Designing a nanobody against a LytR/AlgR family response regulator

The target is a LytR/AlgR family response regulator transcription factor from Ruminococcus gnavus, possibly just one domain of it.

Target sequence: MIRIGIVDDEEIMRLKIHQCIKEILKEQESVEIRSYDCAEDFLEEVQKKTRFDILFSDIQMLEMNGLELGKRLQKDVPNLYIIYITAYMEYAVESYKISAYQYILKEDMEIRLPQITRKLLNQIQHEYAQFRIVGTNGIQKKIYFRDIIYGKRKIASTCSKSSDVR

Starting nanobody: QVQLQESGGGLVQPGGSLRLSCAASGRTFSTSAASWFRQAPGKEREFVAVAGRSPSSTFYADSVQGRFTVSRDDAKNTVYLQMNSLKPEDTAVYYCAIYPVGRSSVLSDYWGQGTQVTVSA

A model of the two together, with the target as the first chain:
Amino acid sequence: MIRIGIVDDEEIMRLKIHQCIKEILKEQESVEIRSYDCAEDFLEEVQKKTRFDILFSDIQMLEMNGLELGKRLQKDVPNLYIIYITAYMEYAVESYKISAYQYILKEDMEIRLPQITRKLLNQIQHEYAQFRIVGTNGIQKKIYFRDIIYGKRKIASTCSKSSDVR
Amino acid sequence: QVQLQESGGGLVQPGGSLRLSCAASGRTFSTSAASWFRQAPGKEREFVAVAGRSPSSTFYADSVQGRFTVSRDDAKNTVYLQMNSLKPEDTAVYYCAIYPVGRSSVLSDYWGQGTQVTVSA
């Protein structure tokens, strides 16, 4: 099951993001979506060991902004794909520094969000489909590629292939 | 446990109007968003409209913008879809869904059984 978080302090935006995701979901895909009106409540959920694969986050929020949220998550959830959705182009440089997966302007959301989400869902599903069986004599377990930390964070800071957004 | 009942469907000529209703039970409607979806024969289910908790959180699919109006009566736990200027392309089974919204929410859809809308000459 893929778990998606949405963090935005505006209900209309949470609903629009939710609807954009639902429109591209295939009926048989196992996807859970959780929404939060502040970054702190999302972090509390992560601290309770709820696993997220994708986070859609606004940047400008009153208490903790999305860039500060991303910095904390970079340490604690290194395999989390973070997509920022914001009204402001000037945050694009800062989002690169925290290795965000994508940066989307709110005005472009209806076009770009479905495309990026489908691509990312396919990538995550592929990462979950890759596994190696380990063990002996009838005691065997799958180790999923998705569960292995690829050093993506270390590589992103030095030889990055991270996505930039305009 | 949430139960949804759609009503108000029927047969109408092109350019006509219908008003759909969806009554909810088992959950406080005032803490939820309510939406309408539709599914035409041989097609996937598509979004029609959503009524958030406030008018500023309401929006429509492009295909129905300006023709359909969603509204809600929280005291009756009911959402409405006023459909005007109906076209043959609006022919579908219409579904109501609700999902909790708030400070921290799992977005799990509760679905009704649907109501048939047929637009034909």

The site centers on a helical stretch of the target that includes Glu11, Ile12, Leu15, His18, Gln19 and Lys22, beside a strand running from Glu32 to Tyr36. Numbering is sequential along each chain and follows no antibody scheme. All structures and binding verdicts here come from computation, with no experimental measurement behind them. Each round alters the best design so far, called the reference, and is compared with it.

Round 1. R53F+S57T, both in CDR2, ranks far worse. In the reference, binder Arg53 makes a salt bridge and a backbone hydrogen bond to target Glu11, while binder Ser57 rests against target Glu11 and Ile12. The variant has no reliable pose. Lost charge pairing or crowding by the branched threonine could be responsible, but the two replacements cannot be separated.

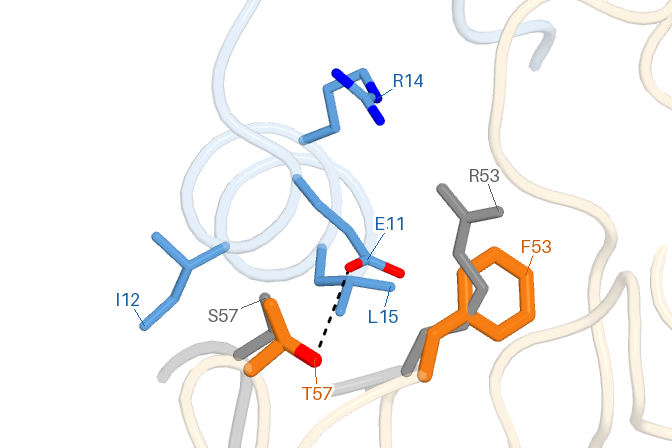
R53F+S57T near target Glu11, Ile12, Arg14 and Leu15, with old side chains gray, new ones orange and target residues blue. These views use one predicted model apiece and draw its polar contacts as dashes; the discussion ignores those that don't recur across predictions.

Round 2. A97S, at the base of CDR3, scores above the reference and is carried forward. Neither the alanine nor the serine touches the target consistently in this comparison, so the contacts leave the gain unexplained.

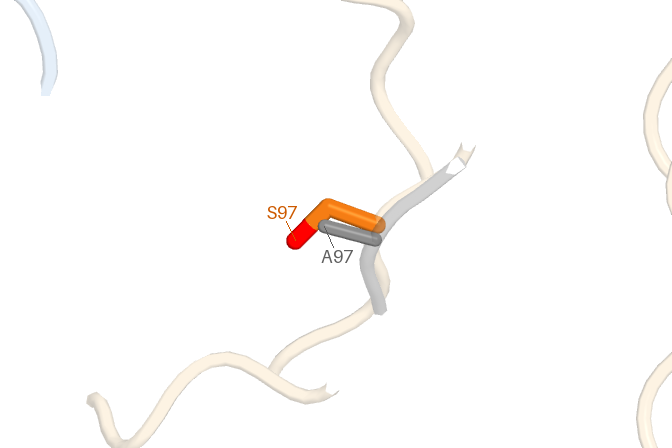
A97S, with no target residue near enough to draw.

Round 3. S57K is predicted to diminish binding sharply. Binder Ser57 hydrogen-bonds to target Glu11 and packs against it and Ile12. Lysine forms a salt bridge with Glu11 but leaves Ile12. Binder Arg53 also loses its backbone bond to Glu11, and binder Ala33 comes off target Leu15. A long side chain probably fits poorly here, even with a complementary charge.

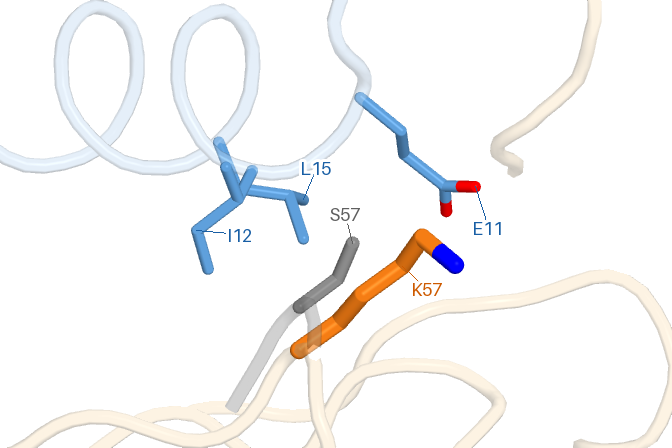
S57K with target Glu11, Ile12 and Leu15.

Round 4. R53G scores below the reference. Glycine keeps the backbone hydrogen bond to target Glu11 but gives up the salt bridge, and binder Ser57 slips off target Ile12. Removing the positive charge near target Arg14 evidently does not compensate. The lost side chain, or glycine's extra flexibility, may leave CDR2 less well seated.

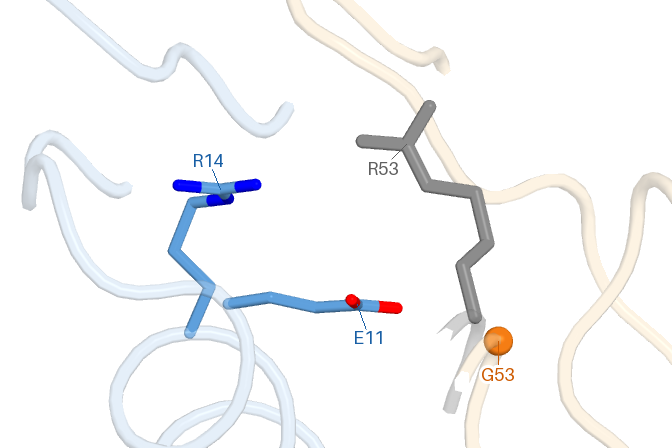
R53G with target Glu11 and Arg14.

Round 5. S57Y is computed to be strongly unfavorable. Where serine sits snugly against target Glu11 and Ile12, tyrosine leaves the model unable to place the nanobody with confidence. Together with the lysine result, this suggests there is little spare room at binder position 57.

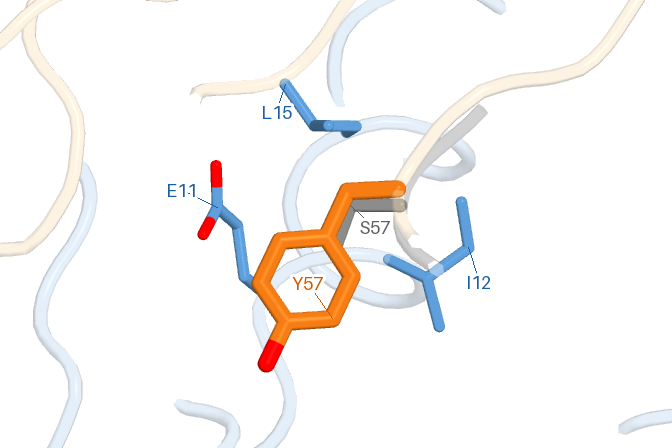
S57Y with target Glu11, Ile12 and Leu15.

Round 6. Y99S, in CDR3, is predicted to boost binding and becomes the reference. The tyrosine lies against target Leu15 and His18 and hydrogen-bonds to Gln19, whereas the serine bonds to target Lys22. Binder Ser35 gains hydrogen bonds to target Gln19 and Lys22, and binder Phe37 reaches target Glu23, although CDR2 loses some contact with target Glu11. Removing the ring plausibly lets small polar groups approach this part of the helix.

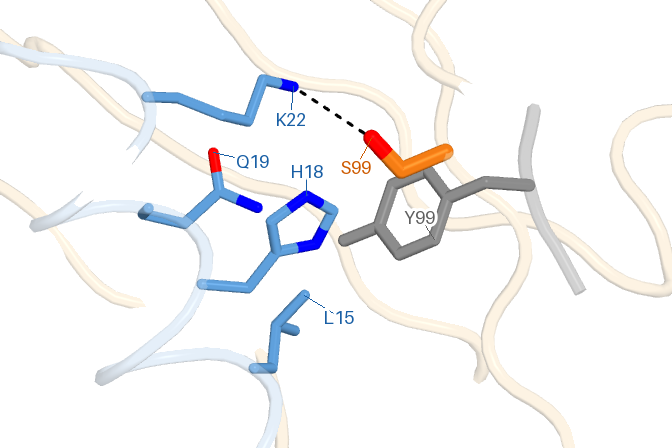
Y99S with target Leu15, His18, Gln19 and Lys22.

Round 7. S54L, in CDR2, ranks level with the reference and is not kept. Neither side chain makes a lasting target contact, so the added hydrophobic surface seems to go unused. Elsewhere, binder Asp109 gains a salt bridge to target Lys22, while binder Ala33 and Val50 lose their packing on target Leu15.

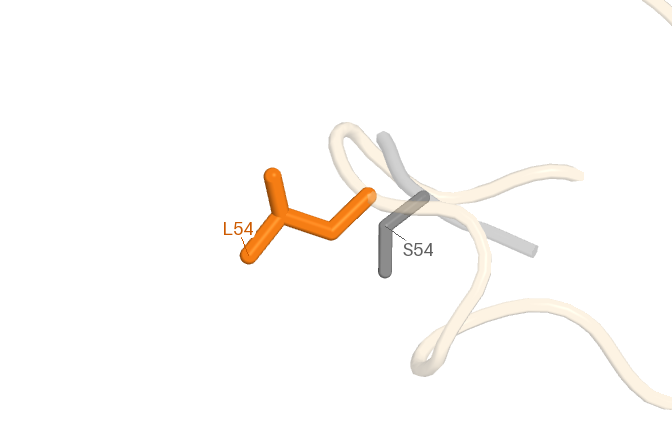
S54L, with no target residue within drawing range.

Round 8. D109S, in CDR3, leaves predicted binding about the same, and the reference stands. The aspartate hydrogen-bonds to target His18 and packs against Lys22. With serine the pose shifts: it touches target Leu25 and Glu27 and bonds to the backbone of Lys26, Gln28 and Glu29. Meanwhile, binder Ser35 and Arg45 lose their bonds to target Lys22. The new contacts appear merely to offset the old ones.

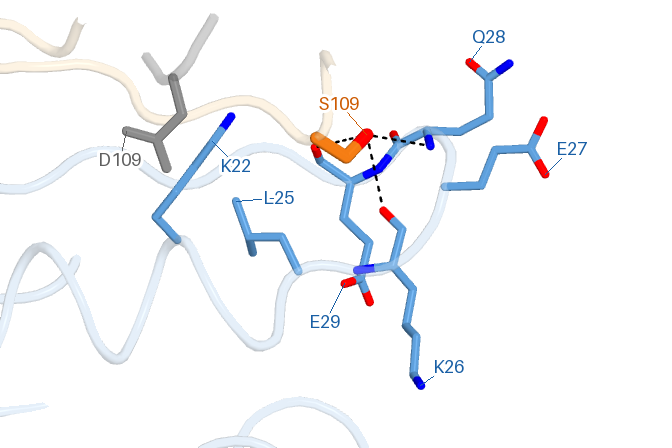
D109S with target Lys22 and Leu25 through Glu29, the old binder overlaid on the new pose.

Round 9. S57Y+F59G, both in CDR2, is much less likely to bind, by the model, and yields no dependable pose. Binder Ser57 only grazes target Ile12 and Leu15 in this reference, while binder Phe59 covers target Leu15, Lys16 and Gln19. Stripping away that ring probably hurts, but S57Y alone was already very unfavorable, so the cost of F59G is unknown.

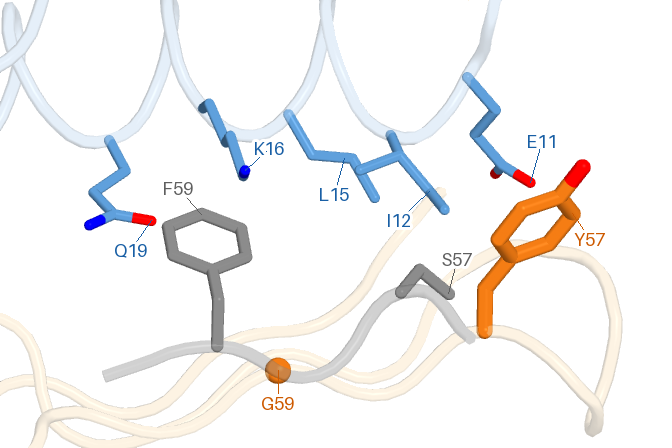
S57Y+F59G with target Glu11, Ile12, Leu15, Lys16 and Gln19.

Round 10. V101T+S105N, both in CDR3, ranks better and takes over as the reference. Binder Val101 only brushes target Glu11 and Leu15; threonine, similar in shape but carrying a hydroxyl, packs on Glu11 and hydrogen-bonds to it. Binder Arg53 and Ser54 gain backbone bonds to that glutamate, though the Arg53 salt bridge goes. Binder Asn105 makes no steady contact, giving up the serine's backbone pairing with target Ser35. Hydrogen bonding around Glu11 is a plausible explanation, but neither replacement is tested alone.

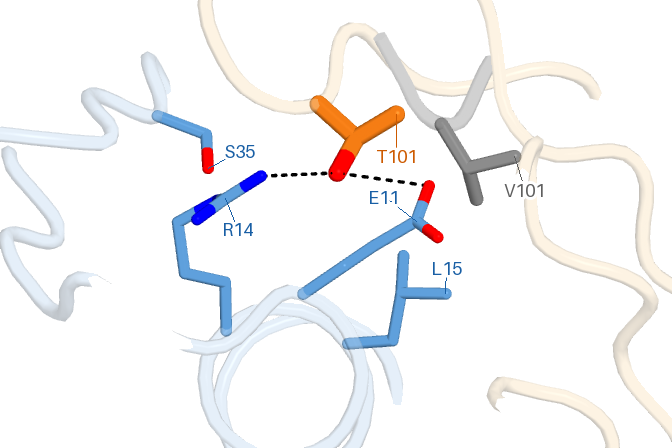
V101T with target Glu11, Arg14, Leu15 and Ser35.

Round 11. S99Y scores far below the reference. The restored tyrosine packs on target Leu15 and His18 but forfeits the serine's hydrogen bond to Lys22, and binder Ser35 and Phe37 both lose hold of target Gln19. This mirrors round 6 in a different background, strengthening the inference that a ring here obstructs neighboring contacts.

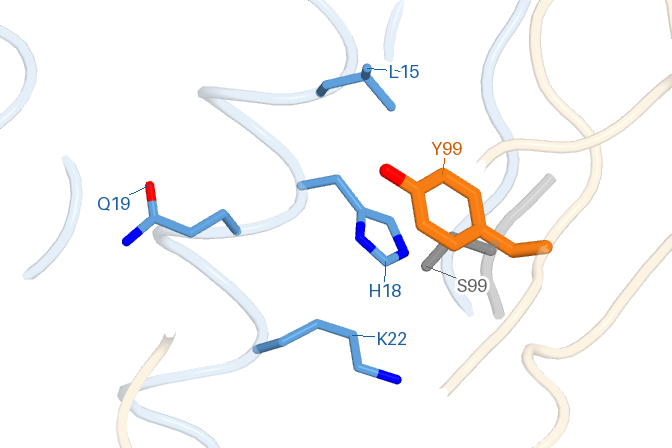
S99Y with target Leu15, His18, Gln19 and Lys22.

Round 12. S54L+G102D makes no appreciable difference to the ranking and is not adopted. Binder Leu54 retains the serine's backbone bond to target Glu11 and adds packing there. In CDR3, Gly102 lightly touches target Arg14 and Ser35 through Asp37, and the incoming aspartate puts a negative charge beside that Asp37. Binder Thr101 also loses its bond to target Glu11.

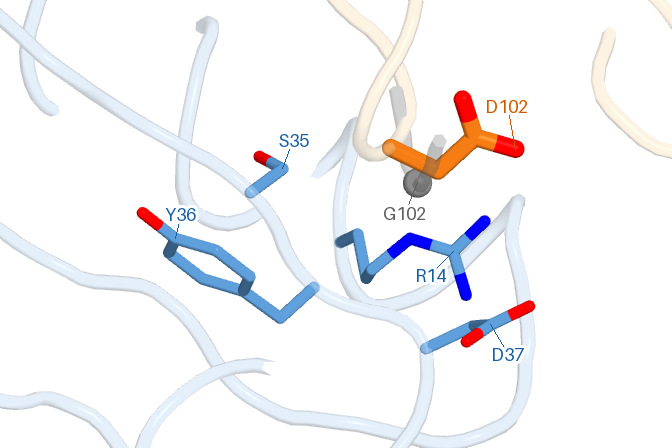
G102D with target Arg14, Ser35, Tyr36 and Asp37.

Round 13. G102D alone also scores about the same, so glycine stays. The aspartate packs against target Asp37 despite their like charges, and binder Thr101 again loses its bond to target Glu11. That bond therefore seems not to be decisive by itself, and S54L evidently contributed little in round 12.

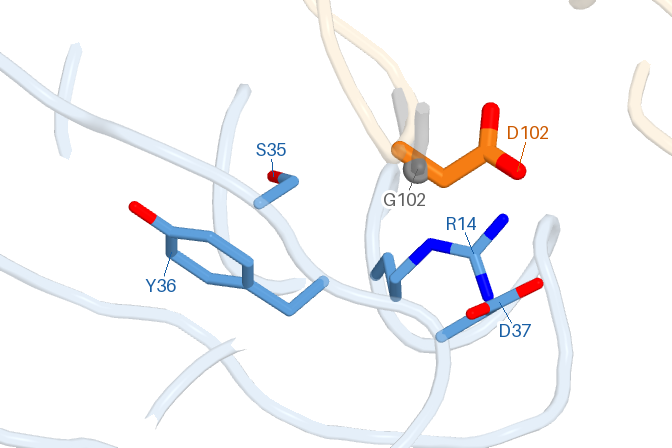
G102D on its own, with target Arg14, Ser35, Tyr36 and Asp37.

Round 14. A33W+L107H is computed to be highly unfavorable. In CDR1, Ala33 fits against target Leu15, while Leu107 in CDR3 just skims the target strand from Glu32 to Arg34. No trustworthy pose emerges for the variant. Tryptophan may be too large for the alanine's place, though the more polar histidine could also contribute.

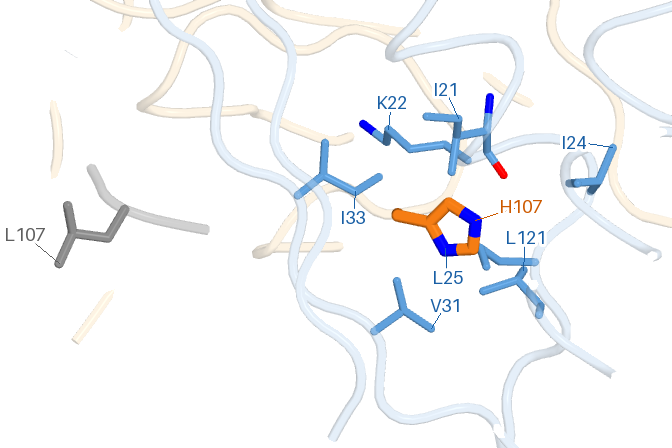
L107H overlaid on the earlier design's pose, near target Ile21, Lys22, Leu25, Val31 and Ile33.

Round 15. R53Y+S97D is predicted to diminish binding greatly. Binder Tyr53 preserves the arginine's backbone bond to target Glu11. Binder Ser97, which in this reference hydrogen-bonds to target Lys22, gives way to an aspartate that forms a salt bridge with it. However, binder Ser35 and Val50 lose contact with target Gln19. A charge in this close polar cluster may disturb it, but the tyrosine could equally be responsible.

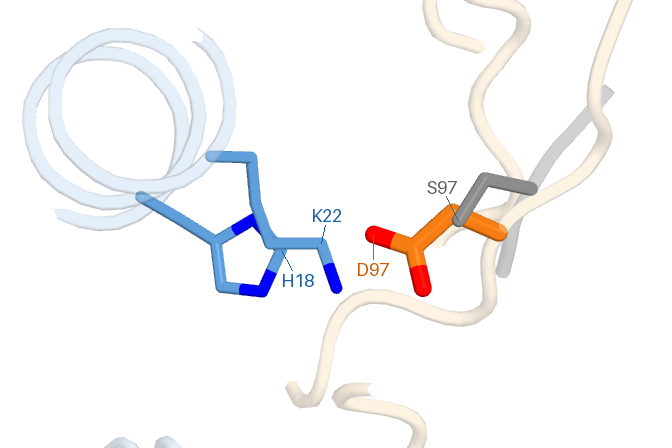
S97D with target His18 and Lys22.

The best design overall comes from round 10. It carries A97S+Y99S+V101T+S105N, ranks far better than the starting nanobody and has a confidently predicted interface.

Final nanobody: QVQLQESGGGLVQPGGSLRLSCAASGRTFSTSAASWFRQAPGKEREFVAVAGRSPSSTFYADSVQGRFTVSRDDAKNTVYLQMNSLKPEDTAVYYCSISPTGRSNVLSDYWGQGTQVTVSA

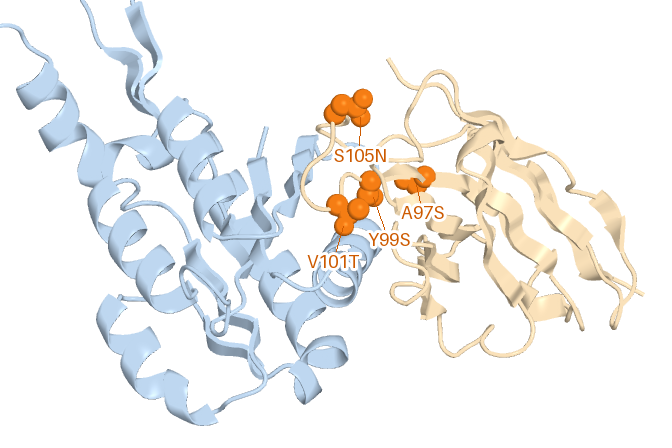
The final complex, with the target pale blue, the binder pale orange and side chains that differ from the start as orange spheres.

For this target, the predictions favor small polar side chains facing the helix. Binder Ser97 and Ser99 hydrogen-bond to target Lys22, and binder Ser35 to target Gln19, with the serine at 99 the best-supported choice. At the other end, target Glu11 takes hydrogen bonds from binder Ser57 and Thr101 and from the backbone at 53 and 54. Arginine is preferred to glycine at 53, even though the final pose lacks its salt bridge.

Nonpolar packing completes the modelled interface: binder Ala33 and Phe59 meet target Leu15, binder Phe37 and Phe47 cover target Gln19 and Glu23, and binder Trp111 rests on target Lys22. None of these is tested singly. Binder Asp109 pairs with target Lys22, yet serine does about as well in a shifted pose, and binder positions 54 and 102 tolerate the replacements tried.

The predictions argue against long or bulky side chains at binder position 57, tyrosine at 99 and, less certainly, tryptophan at 33. They also discourage adding a salt bridge at the expense of neighboring contacts, since both replacements that form one directly appear in designs that rank far worse.